Interviewer: The target is a helix-turn-helix domain-containing protein from Listeria: MRQQQIDFKWLEENFLTANEAAEFLGISKQALLSLAKRNVLPFTKKGNMILFHRIDIELRLEKQQSLRKKYRPFEI

The starting design is an 82-residue minibinder: SNMTKEEAIEKAKKVAAAAAGRIARDLKGILSDATIKRILNRLDSDMNELLAAAGKLTAEEIGDQARKIVREVNHEVLDELQ

Predicted starting complex, target first:
């Protein structure tokens, strides 16, 4: 058995590793960790693992994609 | 994406409800019922405070605060899973 008995389903639904987050954002792991060190991208540490909240990574990707596309603002 | 204050409020509610659902669904039988209830009550209380203050906040601040609430709740869950 692995040392940790964390429920992988909940963990996978809520967190990304540094490698996963960097891949998701299309940047290097070093660039991702720089964002974390500068407090631009929130993270948590659990033992030796650096974890990024999926909600924050998804928001950052959305902002990156929005800046590359022209959106027509929707009015009432 | 367009983010009015009303849209930020609705997104904040959906984000919190999804976080609550994941805790209730995926951690049943792993954490005690009392622990799950305490964490969910804390999440609900924090969200109620945010929503009560939303009139004084920008859409961006509402989103930031909602994500902060969920991060803090997730940290509490992580600590309990030790």
């Amino acid at each position: 058995m692995r040392q940790q008995q964390i429920d992988f389903k909940w963990l996978e639904e809520n967190f990304l590793t540094a490698n996963e987050a960097a891949e998701f954002l299309g940047i290097s792991k070093q660039a991702l960790l720089s964002l974390a060190k500068r407090n631009v991208l929130p993270f948590t540490k659990k033992g030796n693992m650096i974890l990024f909240h999926r909600i924050d990574i998804e928001l950052r990707l959305e902002k990156q994609q929005s800046l590359r596309k022209k959106y027509r603002p929707f009015e009432i | 994406s367009n983010m009015t204050k009303e849209e930020a409020i609705e997104k904040a509610k959906k984000v919190a409800a999804a976080a609550a659902g994941r805790i209730a669904r995926d951690l049943k039988g792993i954490l005690s019922d009392a622990t799950i209830k305490r964490i969910l009550n804390r999440l609900d209380s924090d969200m109620n405070e945010l929503l009560a203050a939303a009139g004084k906040l920008t859409a961006e601040e509402i989103g930031d605060q909602a994500r902060k609430i969920v991060r803090e709740v997730n940290h509490e869950v992580l600590d309990e899973l030790q």

Where do they meet?

Designer: Binder helices 1 and 3 cover a site that includes the target's W10, F15, H53 and I55, along with its acidic E13, D56, E58 and E62. All structures and outcomes here are computed predictions, plausible but unverified by experiment.

Interviewer: Each round modifies the best design so far. Binder I23, in helix 1, grazes target W10. Does I23F reduce binding?

Designer: Yes, predicted binding falls sharply. No reliable complex emerges, perhaps because the aromatic ring is too bulky here.

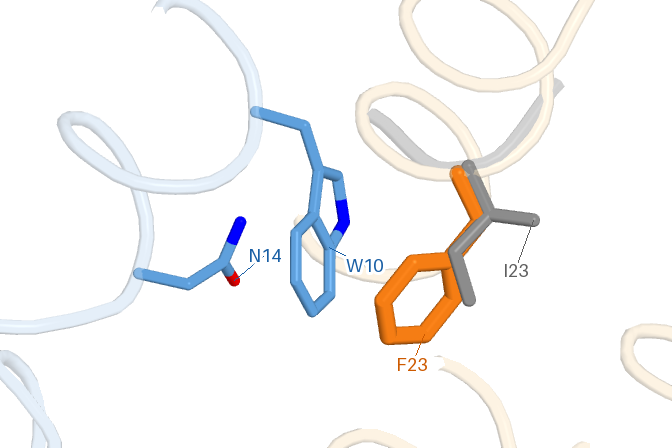
I23F overlaid on the earlier pose, with the old side chain gray, the new one orange, and target W10 and N14 blue. Only one of the repeated predictions is pictured each time, with dashes for its possible hydrogen bonds; the text counts only contacts that most of the models share.

Interviewer: In helix 3, R67 rests against target I55 and L59. Is R67G better, worse or equivalent?

Designer: A far worse binder in the model, with uncertain placement. Glycine probably uncovers those hydrophobic residues and loosens the helix.

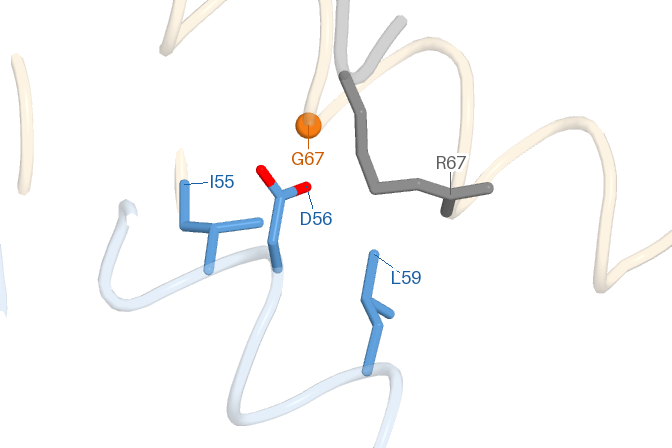
R67G with target I55, D56 and L59.

Interviewer: Is binding impaired by S1A/L81R?

Designer: The binder's terminal S1 brushes target S66, while L81 in helix 3 lies against target W10. Predicted binding is severely impaired, with no dependable pose. Replacing leucine with a charge beside tryptophan may be responsible, but neither substitution is isolated.

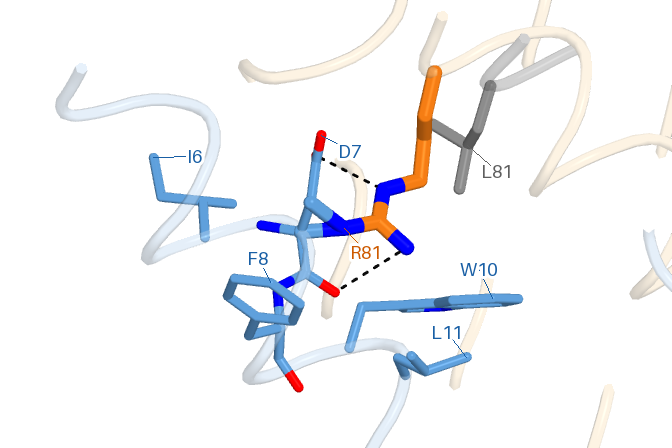
L81R with target I6, D7, F8, W10 and L11.

Interviewer: One turn away, V77 also contacts target W10. Does V77G reduce binding?

Designer: Yes, a large drop is predicted, and the docking becomes uncertain. Glycine likely sacrifices both nonpolar contact and helix stability.

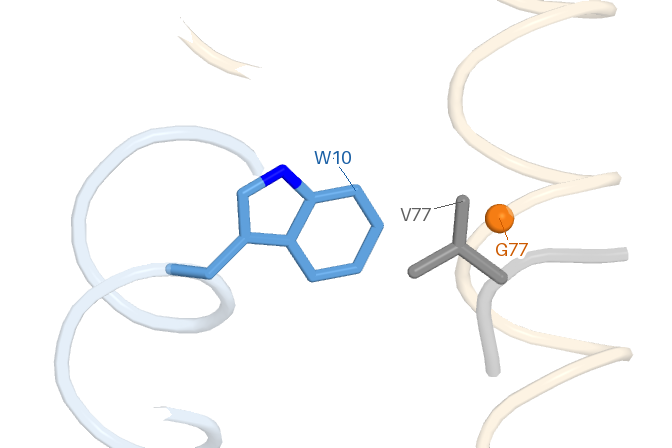
V77G with target W10.

Interviewer: L27 meets target W10 from helix 1. How do you evaluate L27E?

Designer: Far worse, by prediction. No clear arrangement emerges, but burying a carboxylate against that ring would plausibly be costly.

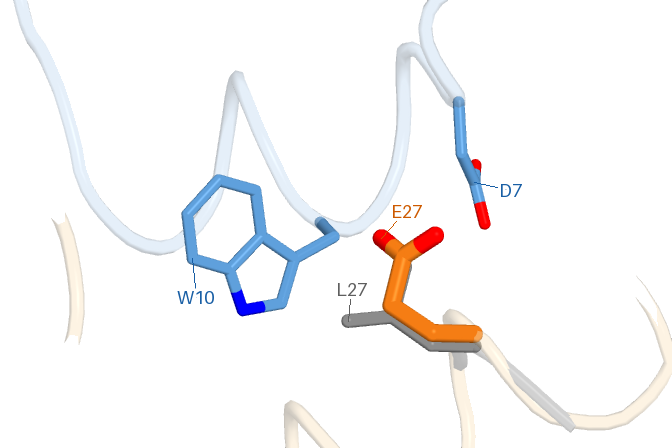
L27E overlaid on the earlier pose, with target D7 and W10.

Interviewer: R22 in helix 1 lies against target E13 and N14, hydrogen-bonding to the latter. Is binding impaired by R22S?

Designer: Not at all; predicted binding is greatly enhanced, and R22S carries forward. Serine keeps the bond to target N14, suggesting that a small polar group does the job with less crowding.

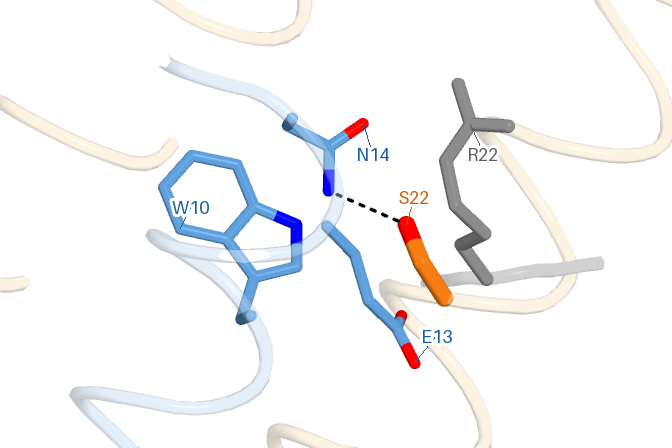
R22S with target W10, E13 and N14.

Interviewer: A18, also in helix 1, has no consistent target contact. Does A18R reduce binding?

Designer: No, it increases predicted binding and joins R22S in the best design so far. Arginine reaches target E58, forming a salt bridge that likely explains the gain.

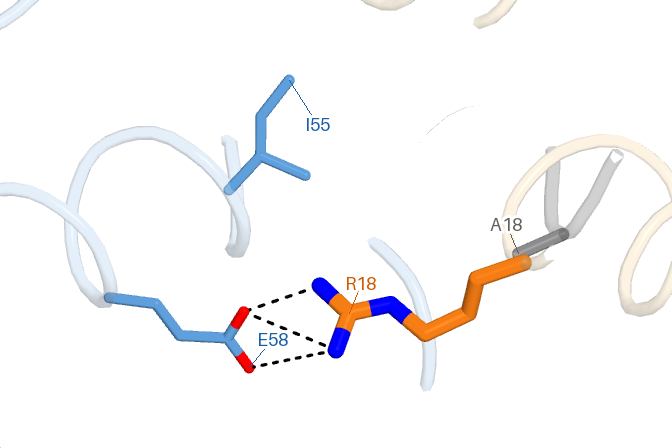
A18R with target I55 and E58.

Interviewer: Evaluate S22M/R71Y: better, worse or equivalent?

Designer: Binder S22 contacts target E13 and N14; R71 in helix 3 touches target P42 and H53 and salt-bridges to D56. The pair is predicted to be far worse, with no trustworthy pose. Either renewed bulk at 22 or the loss of that bridge could be responsible.

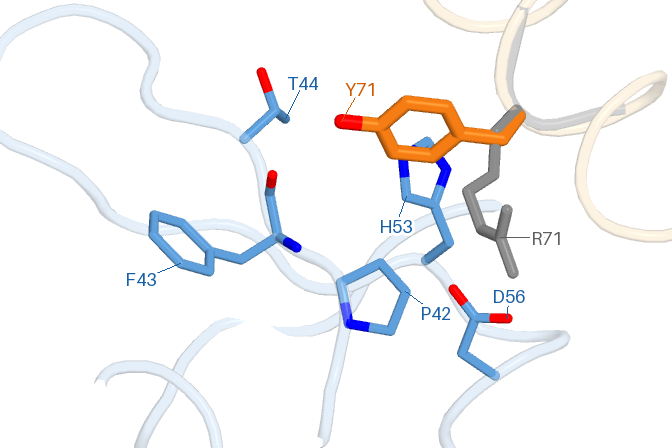
R71Y overlaid on the earlier pose, with target P42, F43, T44, H53 and D56.

Interviewer: D26 in helix 1 touches target K9 and W10, near the like-charged E13, while binder R71 pairs with target D56. Is binding impaired by D26E/R71E?

Designer: Yes, severely in the prediction, leaving the complex unresolved. Glutamate at 71 might repel target D56, though D26E could contribute.

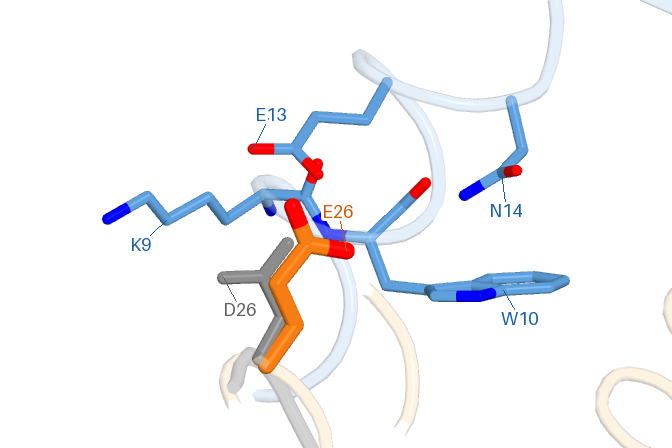
D26E overlaid on the earlier pose, with target K9, W10, E13 and N14.

Interviewer: V15 in helix 1 only just reaches target I55. Does V15L reduce binding?

Designer: No, predicted binding holds. The longer leucine settles against target I55, and binder R71 adds packing against target D56, apparently without enough benefit to matter. Valine stays.

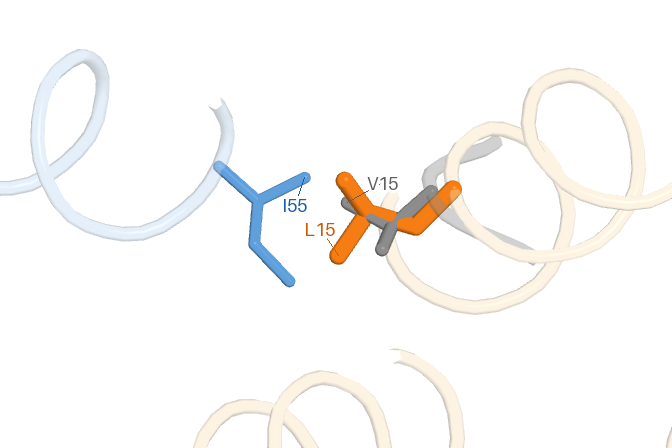
V15L with target I55.

Interviewer: V70 contacts target I55 from helix 3. How does V70F compare?

Designer: It is modelled as a far worse binder and cannot be placed reliably. Phenylalanine probably overfills a space suited to valine.

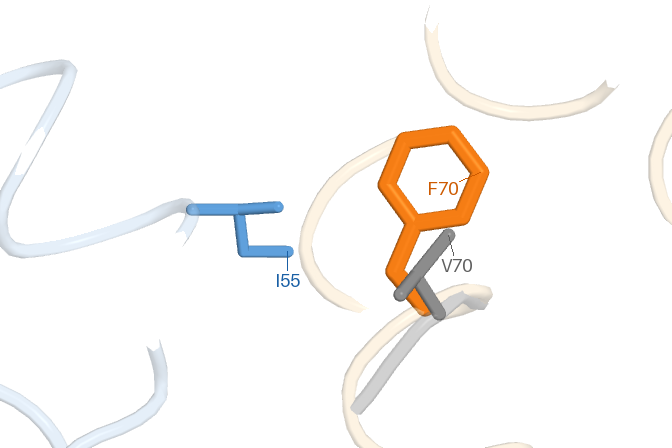
V70F overlaid on the earlier pose, with target I55.

Interviewer: In helix 1, R25 salt-bridges to target E13, and L27 leans on target W10. Is binding impaired by R25L/L27A?

Designer: Yes, heavy impairment is predicted, without a settled pose. Removing the charge, shrinking the hydrophobic side chain, or both could account for it.

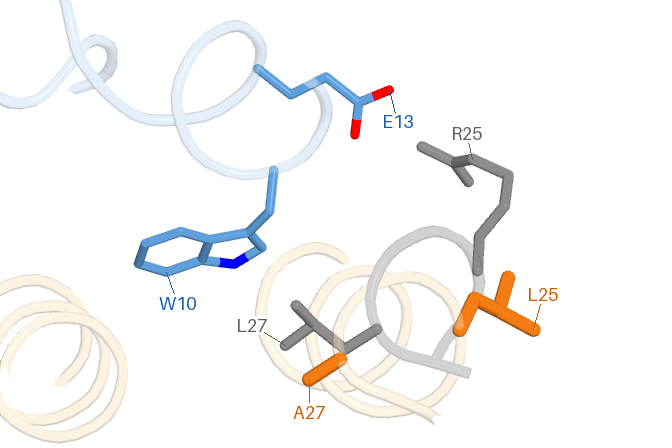
R25L/L27A with target W10 and E13.

Interviewer: Binder D26 still touches target K9 and W10, close to E13. Does D26K reduce binding?

Designer: No, computed binding holds, and the substitution is not kept. Lysine lies against target W10 and E13, binder S22 gains a hydrogen bond to that E13, and binder R71 packs against target D56. Position 26 seems to tolerate either charge.

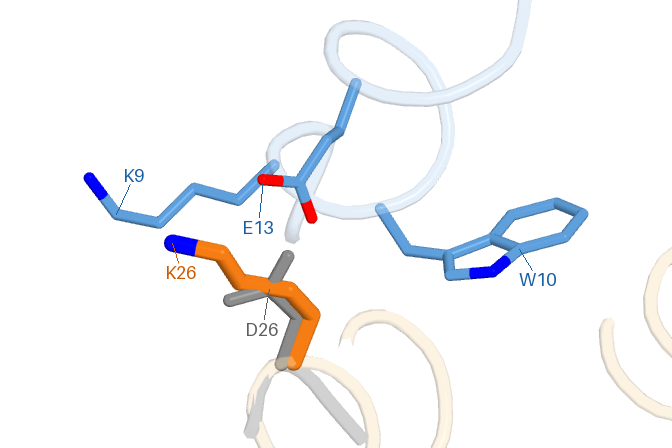
D26K with target K9, W10 and E13.

Interviewer: N74 in helix 3 nestles among target W10, F15 and H53, hydrogen-bonding to the histidine. Is N74Y better, worse or equivalent?

Designer: Far worse in the model, with no credible docking. Tyrosine is probably too large to fit among those rings.

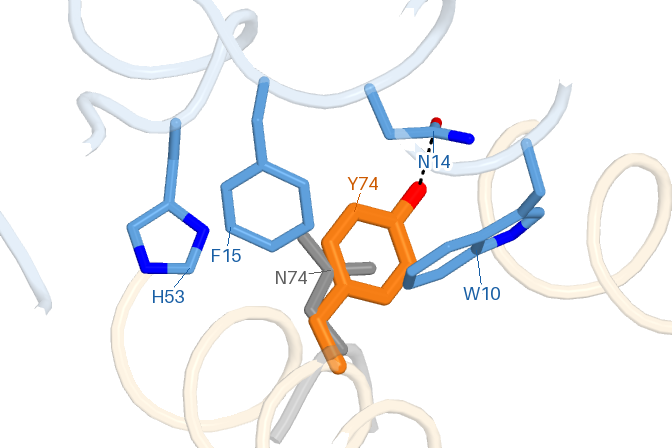
N74Y with target W10, N14, F15 and H53.

Interviewer: Its neighbour H75 touches target T44 and hydrogen-bonds to target H53. Is binding impaired by H75Q?

Designer: No, predicted binding is preserved, though histidine stays. Glutamine hydrogen-bonds to target T44, and binder N74 trades its target H53 contacts for a bond to N14. Binder S22 bonds to target E13, while binder R25 nears the like-charged target K9. The gains and losses may cancel.

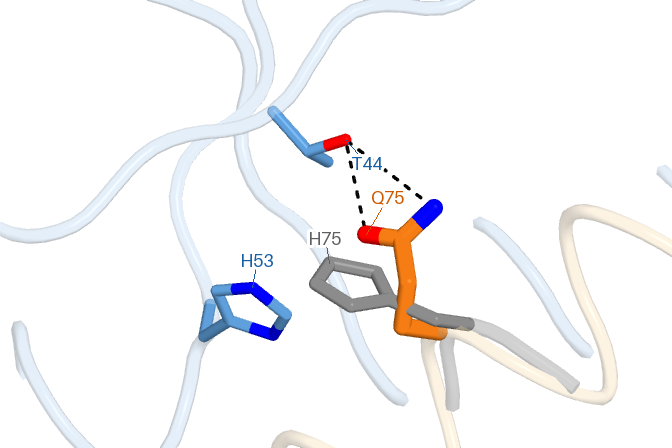
H75Q with target T44 and H53.

Interviewer: Does I30F/N74E reduce binding?

Designer: Binder loop residue I30 contacts target I6, and binder N74 sits among target W10, F15 and H53. Predicted binding drops steeply, and the geometry is uncertain. Extra loop bulk and a buried charge at 74 are both plausible causes.

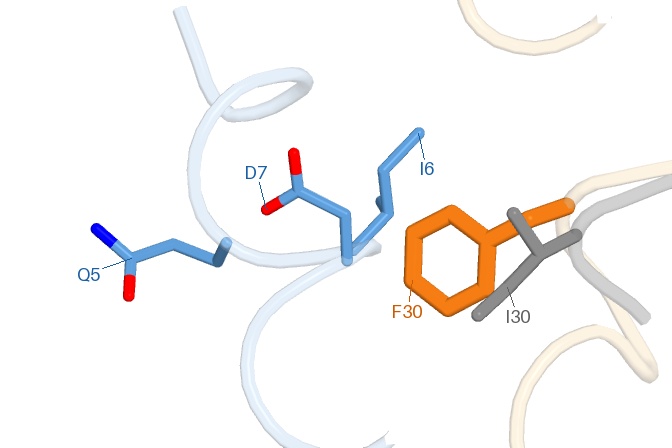
I30F overlaid on the earlier pose, with target Q5, I6 and D7.

Interviewer: Binder R18 pairs with target E58. How do you evaluate R18D?

Designer: A worse binder by prediction, so arginine stays. Aspartate makes no lasting target contact, although binder I30 and L81 pick up target Q3 and D7, respectively. Arginine outranks both alanine and aspartate, which supports a role for the salt bridge.

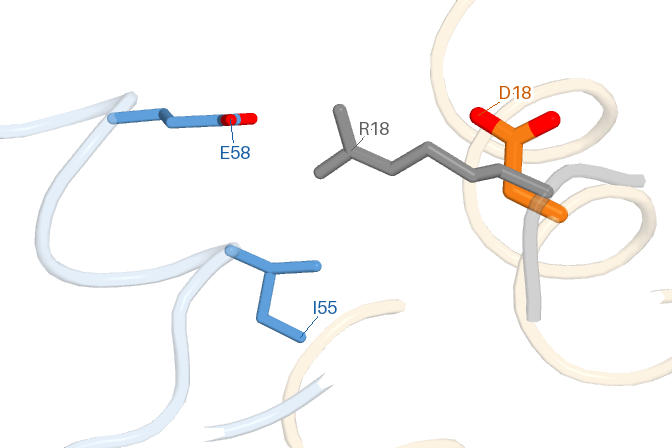
R18D with target I55 and E58.

Interviewer: Is binding impaired by D26E/N74Y?

Designer: Binder D26 borders target K9 and W10, and binder N74 meets target W10, F15 and H53. Modelled binding is badly impaired, with no convincing pose. N74Y alone causes a large drop, so it probably suffices here.

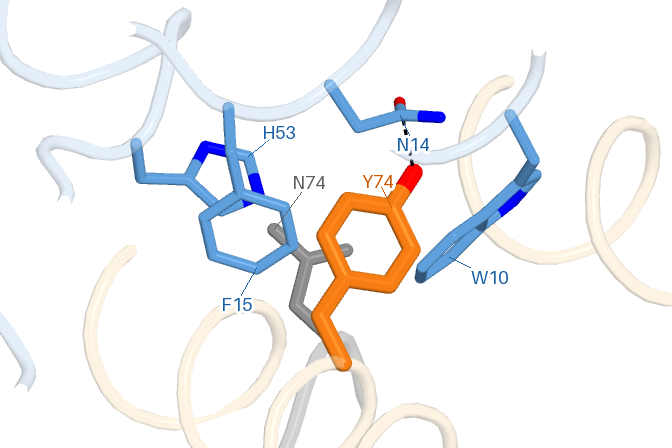
N74Y with target W10, N14, F15 and H53.

Interviewer: In helix 1, V15 skims target I55, and A24 has no stable target contact. Does V15L/A24R reduce binding?

Designer: No, it increases predicted binding, and both substitutions are kept. Leucine packs against target I55, binder R71 against target D56, and binder R18 approaches the like-charged target R54. Since V15L alone is neutral, the gain seems to need A24R, alone or in combination. Yet binder R24 makes no consistent target contact, so the contacts leave this unexplained.

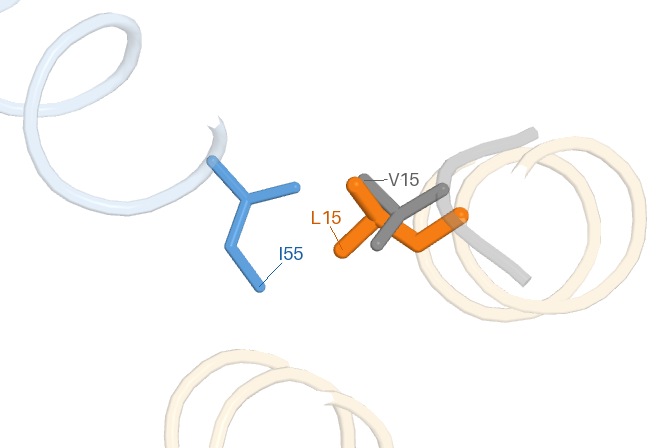
V15L with target I55.

Interviewer: Which design is best overall?

Designer: V15L/A18R/R22S/A24R, with a confidently modelled interface and far better predicted binding than the start: SNMTKEEAIEKAKKLAARAAGSIRRDLKGILSDATIKRILNRLDSDMNELLAAAGKLTAEEIGDQARKIVREVNHEVLDELQ

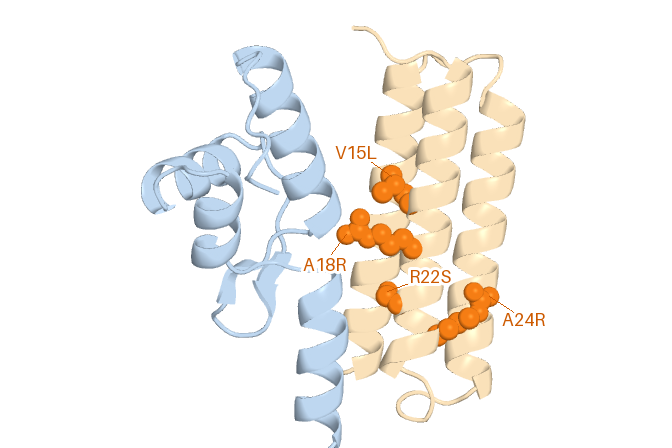
The final complex, with the target pale blue, the binder pale orange and the V15L/A18R/R22S/A24R side chains as orange spheres.

Interviewer: What does this target want from a binder?

Designer: The predictions favor nonpolar side chains around target W10, supplied by binder L27, V77, L78 and L81, with a compact, neutral N74 among the target's rings. Binder R67 and V70 cover target I55, where either valine or leucine serves at binder position 15.

They also favor a small hydrogen-bonding residue at 22, facing target N14, and arginine at 18, facing target E58. Binder K11, R25 and R71 pair with target E62, E13 and D56, respectively, though none of those bridges is tested alone. Binder positions 26 and 75 allow some polar variation.

The predictions argue against aromatic bulk at binder positions 23, 70 and 74, glycine at 67 and 77, and negative charge at 18 and 27.